Substitutions in a minibinder against an iron-sulfur cluster assembly accessory protein

The binder covers a surface of strands and adjoining loops on the iron-sulfur cluster assembly accessory protein of a Burkholderiaceae bacterium. All structures and changes in binding described here are computed, not measured.

Target sequence: MLVPNLLPEFEAKPRVFVRKMGGEYLEIAGVKSFERNDHGSAGAEISFVIAEKQDDAVKRILQKESDGFIDVKIELSLGSLMVMKFSGQVEHYSGGAVSFALSSDITTDVVETPDTLH

Starting binder, 66 residues: MSELERIILELEEKAKEIAKKEPKLGKATRRRIETIKAIRESGEEERALEIAETLLQMANFFLKSQ

Predicted structure:
């Protein structure tokens, strides 16, 4: 009997990508955890624990002094790949953490991979 | 009750909630929970705990984002 869930993606961490509007998505390195916090009428915040080392291009996108919205793409695996997207503004970025205030609804697409046999 | 057992119980409840919105995704989540239990039974408690914590974060994030 095959054991279908011994593949490396079973242990995969979330992957998070960011861009300024009109730009390419760039991956945030070393996402370790994430959390959504709802503050009622004050809105929602999404926070990530990330690697301290980031490419300079990623750092420039995450710097709070930017006036533009940031597009965020999150790839999650709950047995199937899910792609979740939102736009937001950076509330905090330092060292190993970044947080976004949501400016949009989150859209979710579930992607079935052709090599998933069950 | 161990921390891992508590997280597994939460995951089972979350999988039911996921299935209400996306039945196939809920089913896939349940399969992952069973694999976590198998990893724990093999003696790899810390590995099973790490995987379970990550899965719970993803499940909670999905449900709050619906």
């Amino acid at each position: 009997m095959l054991v279908p869930n011994l593949l490396p993606e079973f242990e995969a961490k979330p992957r998070v990508f960011v861009r300024k509007m009109g730009g390419e998505y760039l991956e945030i390195a070393g996402v370790k955890s994430f959390e959504r916090n709802d503050h009622g009428s004050a809105g929602a915040e999404i926070s990530f624990v990330i690697a301290e080392k980031q490419d300079d291009a990623v750092k420039r996108i995450l710097q709070k002094e930017s006036d533009g919205f940031i597009d965020v793409k999150i790839e999650l695996s709950l047995g199937s790949l899910m792609v979740m997207k939102f736009s937001g503004q950076v509330e905090h970025y330092s060292g190993g953490a970044v947080s976004f205030a949501l400016s949009s609804d989150i859209t979710t697409d579930v992607v079935e991979t052709p090599d998933t046999l069950h | 009750m161990s921390e891992l057992e508590r997280i597994i119980l939460e995951l089972e409840e979350k999988a039911k909630e996921i299935a209400k919105k996306e039945p196939k995704l809920g089913k896939a989540t349940r399969r992952r929970i069973e694999t976590i239990k198998a990893i724990r039974e093999s003696g790899e408690e810390e590995r099973a705990l790490e995987i379970a914590e990550t899965l719970l974060q993803m499940a909670n994030f999905f449900l709050k984002s619906q």

One would expect the first design, I18L/A59G, to bind more weakly than the start. Neither sequence can be placed reliably on the target, so contacts cannot explain the effect of these substitutions in helices 1 and 3.

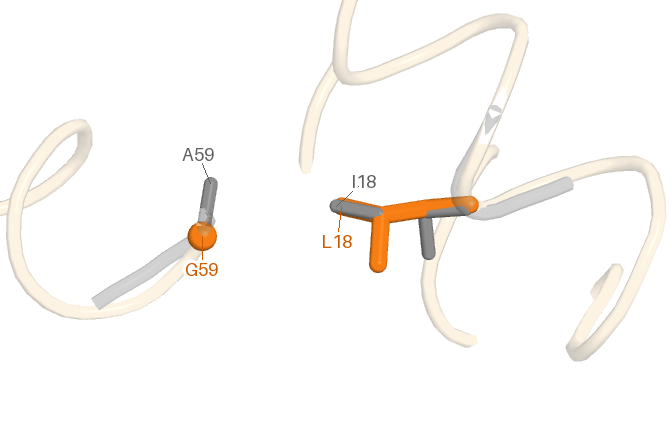
I18L/A59G with the old binder overlaid on the new pose, old side chains gray and new ones orange; target residues, blue elsewhere, are too distant to appear. The close-ups each come from a single predicted structure, whose polar contacts are dashed; only those that persist from model to model count as bonds in the text.

Q57F/S65Y, in helix 3, looks in the predictions like a worse binder than the start. Two polar side chains become aromatic, but the binding arrangement remains uncertain and offers no explanation.

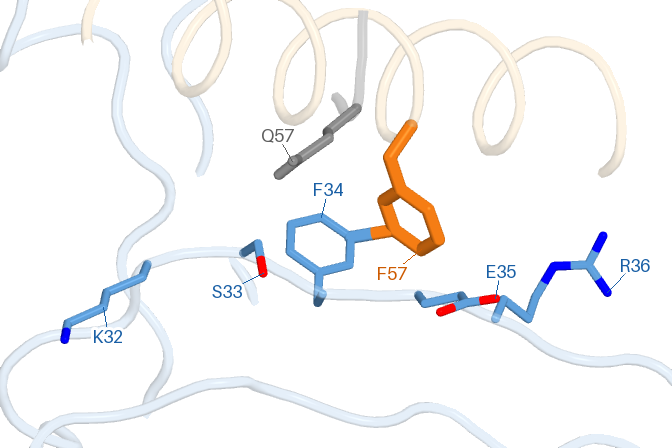
Q57F beside target residues K32 to R36.

M58P is predicted to leave the binder about as potent as the start. The proline, in helix 3, meets target L76 and L78, though its tendency to disrupt helices may offset any benefit. It is not kept.

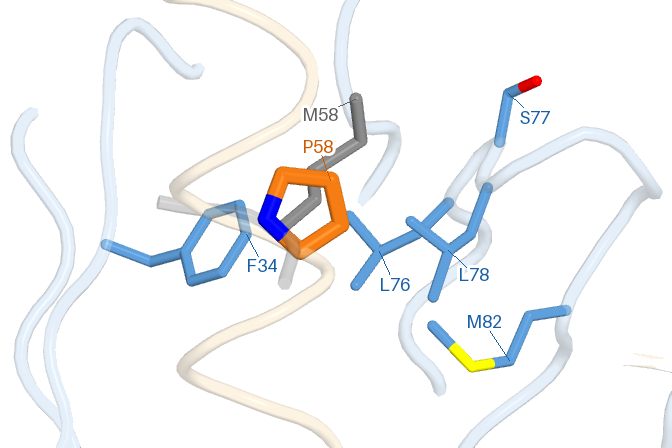
M58P with target F34, L76, L78 and M82.

For E44R/M58F, the likely result is better binding, making it the best design so far. Binder R44, in a loop, makes no lasting target contact, whereas F58 rests against target F34, L76 and M84. An aromatic ring on this hydrophobic patch is the plausible cause, although neither substitution is tested alone.

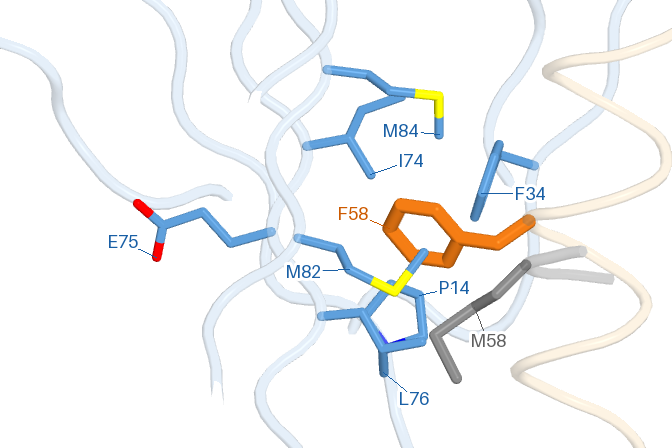
M58F with target F34, I74, L76, M82 and M84.

Adding R32M/Q57N is expected to tighten binding greatly, and both are carried forward. In helix 2, M32 gives up the arginine's hydrogen bonds to target L76 and S80 and lies against L78, S80 and M82. Binder N57 keeps the glutamine's hydrogen bond to the target F34 backbone. Removing a charge from nonpolar surroundings may help, but the two effects cannot be separated.

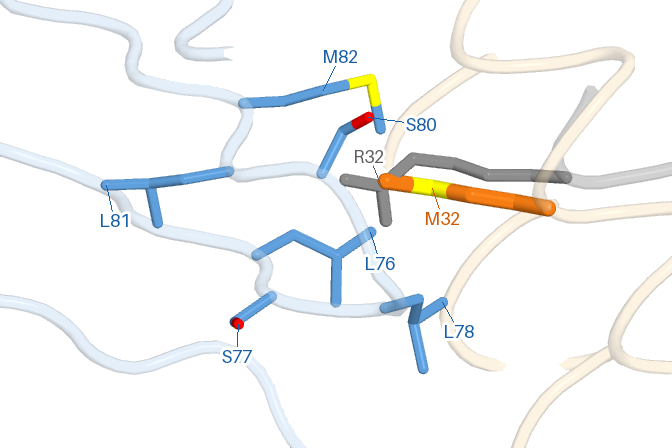
R32M with target L76, L78, S80 and M82.

I51A looks like a far better predicted binder than the best design so far, which it replaces. The helix 3 isoleucine touches target A12 and L78; alanine touches only L78. Elsewhere some contacts lapse, but binder I36 reaches target L78 and binder I39 reaches target L7 and F10. The smaller side chain may let the helices settle against these loops.

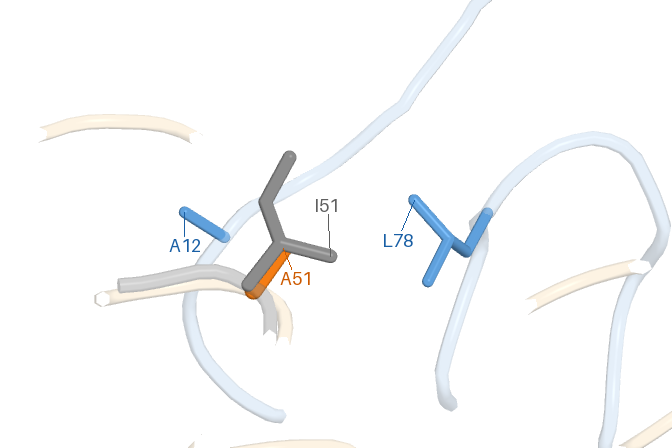
I51A with target A12 and L78.

R47K/T54R, in helix 3, lowers the computed binding potency and is dropped. Lysine loses the arginine's contact with target F10. Binder R54 keeps the hydrogen bond to the target A12 backbone but, unlike threonine, misses target L76. Either loss of hydrophobic contact could contribute.

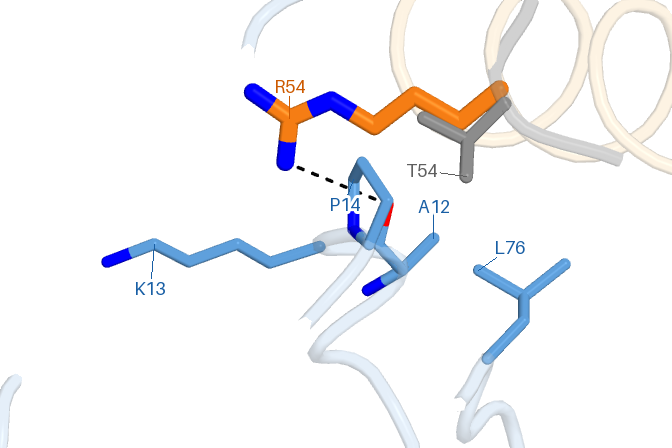
T54R with target A12, K13, P14 and L76.

A38R, in short, likely leaves binding unchanged and is not retained. The helix 2 alanine only grazes target L7, while arginine lies against it and hydrogen bonds to the target L6 backbone. The cost of ordering a flexible side chain may cancel that gain.

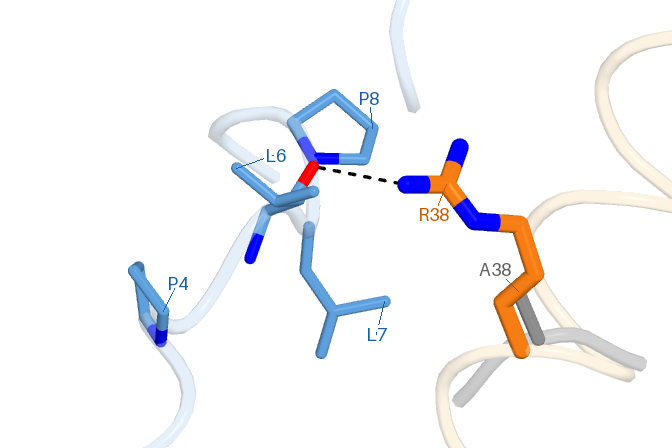
A38R with target P4, L6, L7 and P8.

One would expect L25R/F61Y to bind far more weakly than the best design so far. In helix 2, R25 keeps the leucine's contact with target T108 but loses M82. In helix 3, F61 touches target F34, E35, R36, I46, I74, M84 and I106, whereas tyrosine retains only R36. This largely nonpolar site may reject a hydroxyl group, though L25R could share the blame.

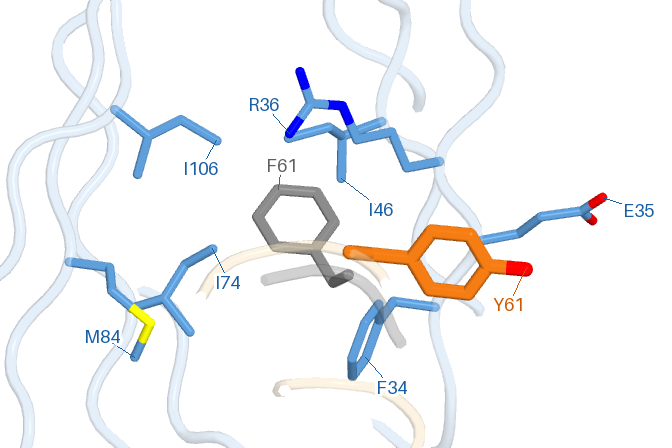
F61Y with target F34, R36, I46, I74, M84 and I106.

As modelled, A38Q looks neither better nor worse than the best design so far, and alanine stays. Glutamine merely brushes target L7 and P8, adding little to the alanine's marginal contact.

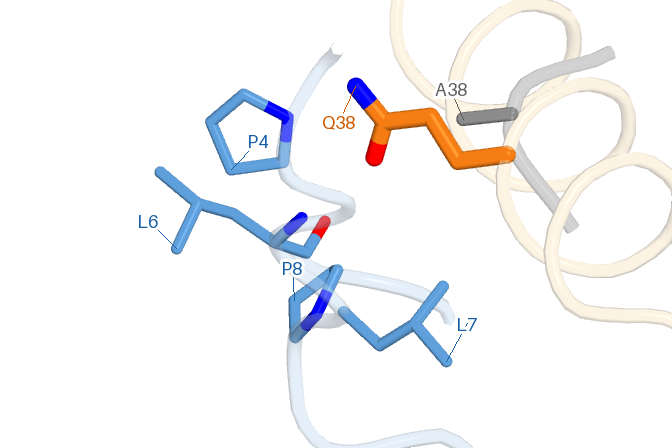
A38Q with target P4, L6, L7 and P8.

R31K/A51I is predicted to render the binder far less potent. Lysine preserves the salt bridge from helix 2 to target E112. The restored isoleucine again touches target A12 as well as L78, and binder I36 loses target L78. Given the result for I51A alone, bulk at position 51 is the likelier cause.

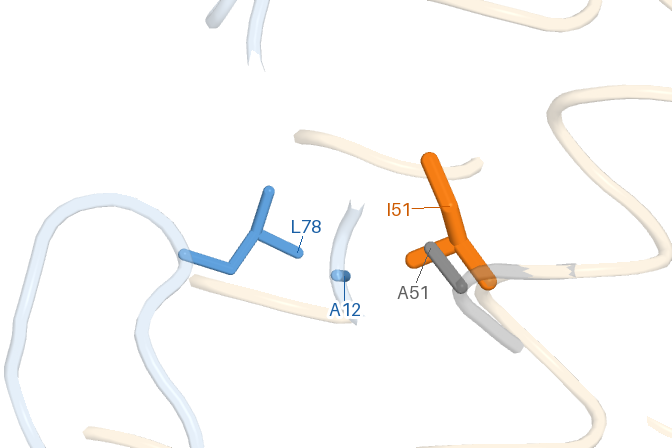
A51I with target A12 and L78.

For A51V/F58L, much worse binding is likely. The variant can no longer be positioned with confidence, so its contacts are unknown. Valine adds bulk where alanine meets target L78, and leucine removes a ring that touches target P14, F34, I74, E75, L76, M82 and M84. Either could unsettle the interface.

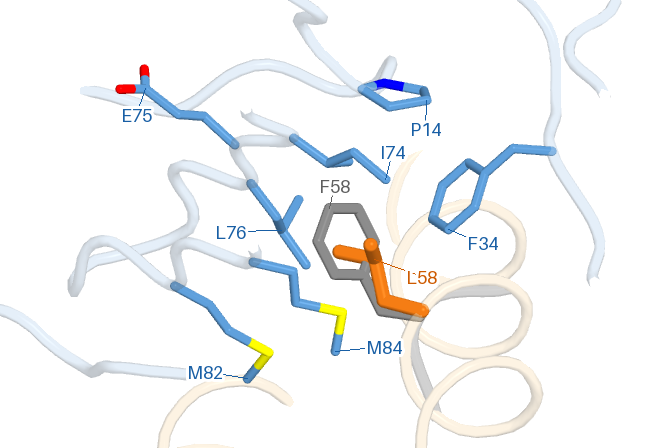
F58L overlaid on the earlier design's pose, with target F34, I74, L76, M82 and M84.

N57H is expected to bind far more weakly than the best design so far. Histidine touches target S33 and F34 but lacks the asparagine's hydrogen bond to the F34 backbone. Its rigid, polar ring may fit poorly beside this strand, although the contacts alone do not explain so large a loss.

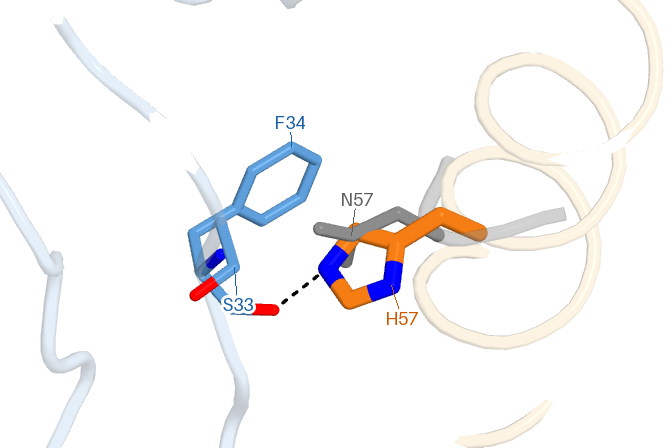
N57H with target S33 and F34.

M32I/A38L looks like a far worse binder in the predictions. Isoleucine keeps the methionine's contacts with target L78 and M82 but loses S80, and binder T35 and I36 both part from target L78. Binder L38 makes no stable contact. Since position 38 tolerates other substitutions, the branched side chain at 32 is the stronger suspect.

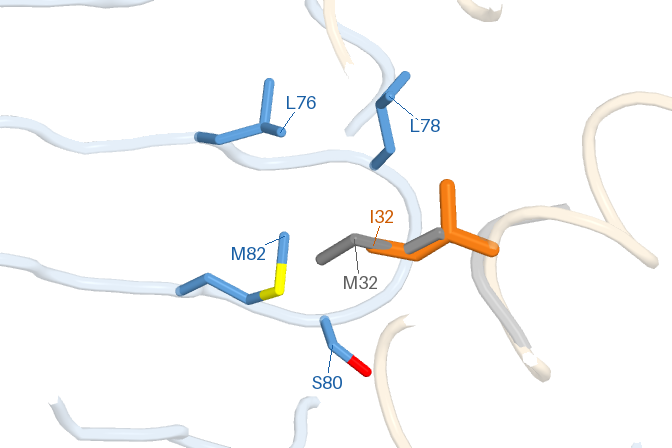
M32I with target L76, L78, S80 and M82.

T35F/T54S raises the predicted binding potency and becomes the best design so far. In helix 2, T35 touches only target L78, whereas phenylalanine also reaches L7, P8, F10 and G79. Binder S54 loses target K13 but keeps P14, L76 and the hydrogen bond to the A12 backbone. The ring bridging two target loops may account for the gain, though serine could contribute.

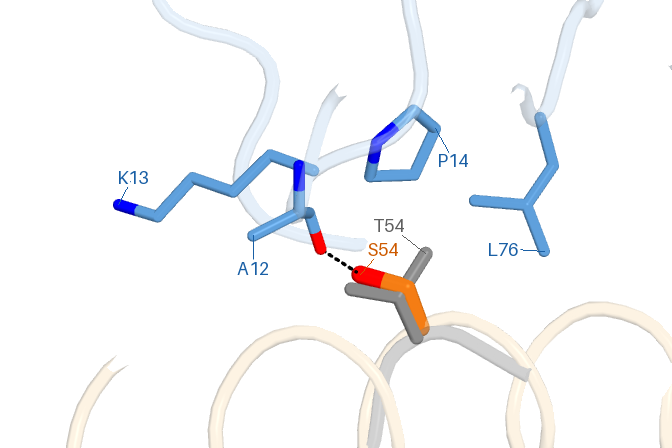
T54S with target A12, K13, P14 and L76.

N57L, in short, likely makes no difference to binding, and asparagine stays. Like histidine, leucine touches target S33 and F34 without the backbone hydrogen bond. That bond therefore appears dispensable, perhaps because nonpolar contact can compensate.

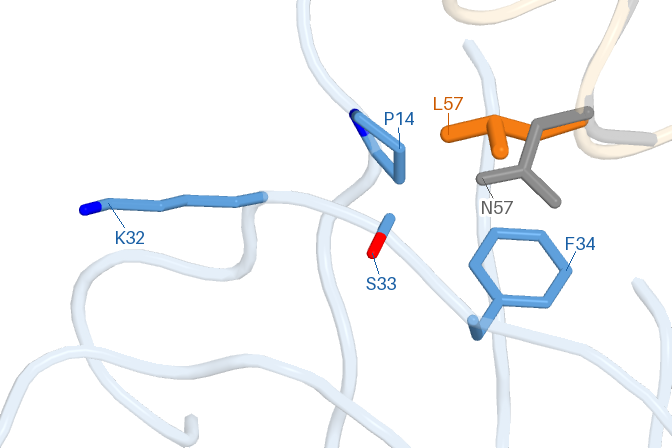
N57L with target P14, K32, S33 and F34.

The best design overall is R32M/T35F/E44R/I51A/T54S/Q57N/M58F. It has a confidently modelled interface and is predicted to bind far better than the start.

Final sequence: MSELERIILELEEKAKEIAKKEPKLGKATRRMIEFIKAIRESGREERALEAAESLLNFANFFLKSQ

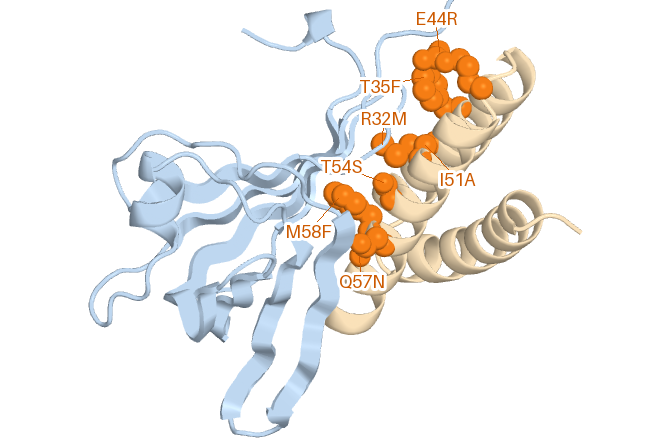
The final complex, with the target pale blue, the binder pale orange and side chains that differ from the start as orange spheres.

The predictions favor a largely hydrophobic face on binder helices 2 and 3. Phenylalanines at 58 and 61 cover the strands around target F34 and M84, methionine at 32 lies against target L78 and M82, and phenylalanine at 35 spans the loops bearing target F10 and L78. Alanine at 51 has the clearest support, having been tested alone. Polar contacts complete the interface: binder R31 pairs with target E112, and a small hydroxyl-bearing residue at 54 bonds to the target A12 backbone. Binder position 57 accepts asparagine or leucine, while longer side chains at 38 bring no evident benefit.

The predictions disfavor bulk at binder position 51 and histidine at 57. Less certainly, because each comes paired with another substitution, they also disfavor arginine at 25 or 54, arginine or isoleucine at 32, leucine at 58 and tyrosine at 61.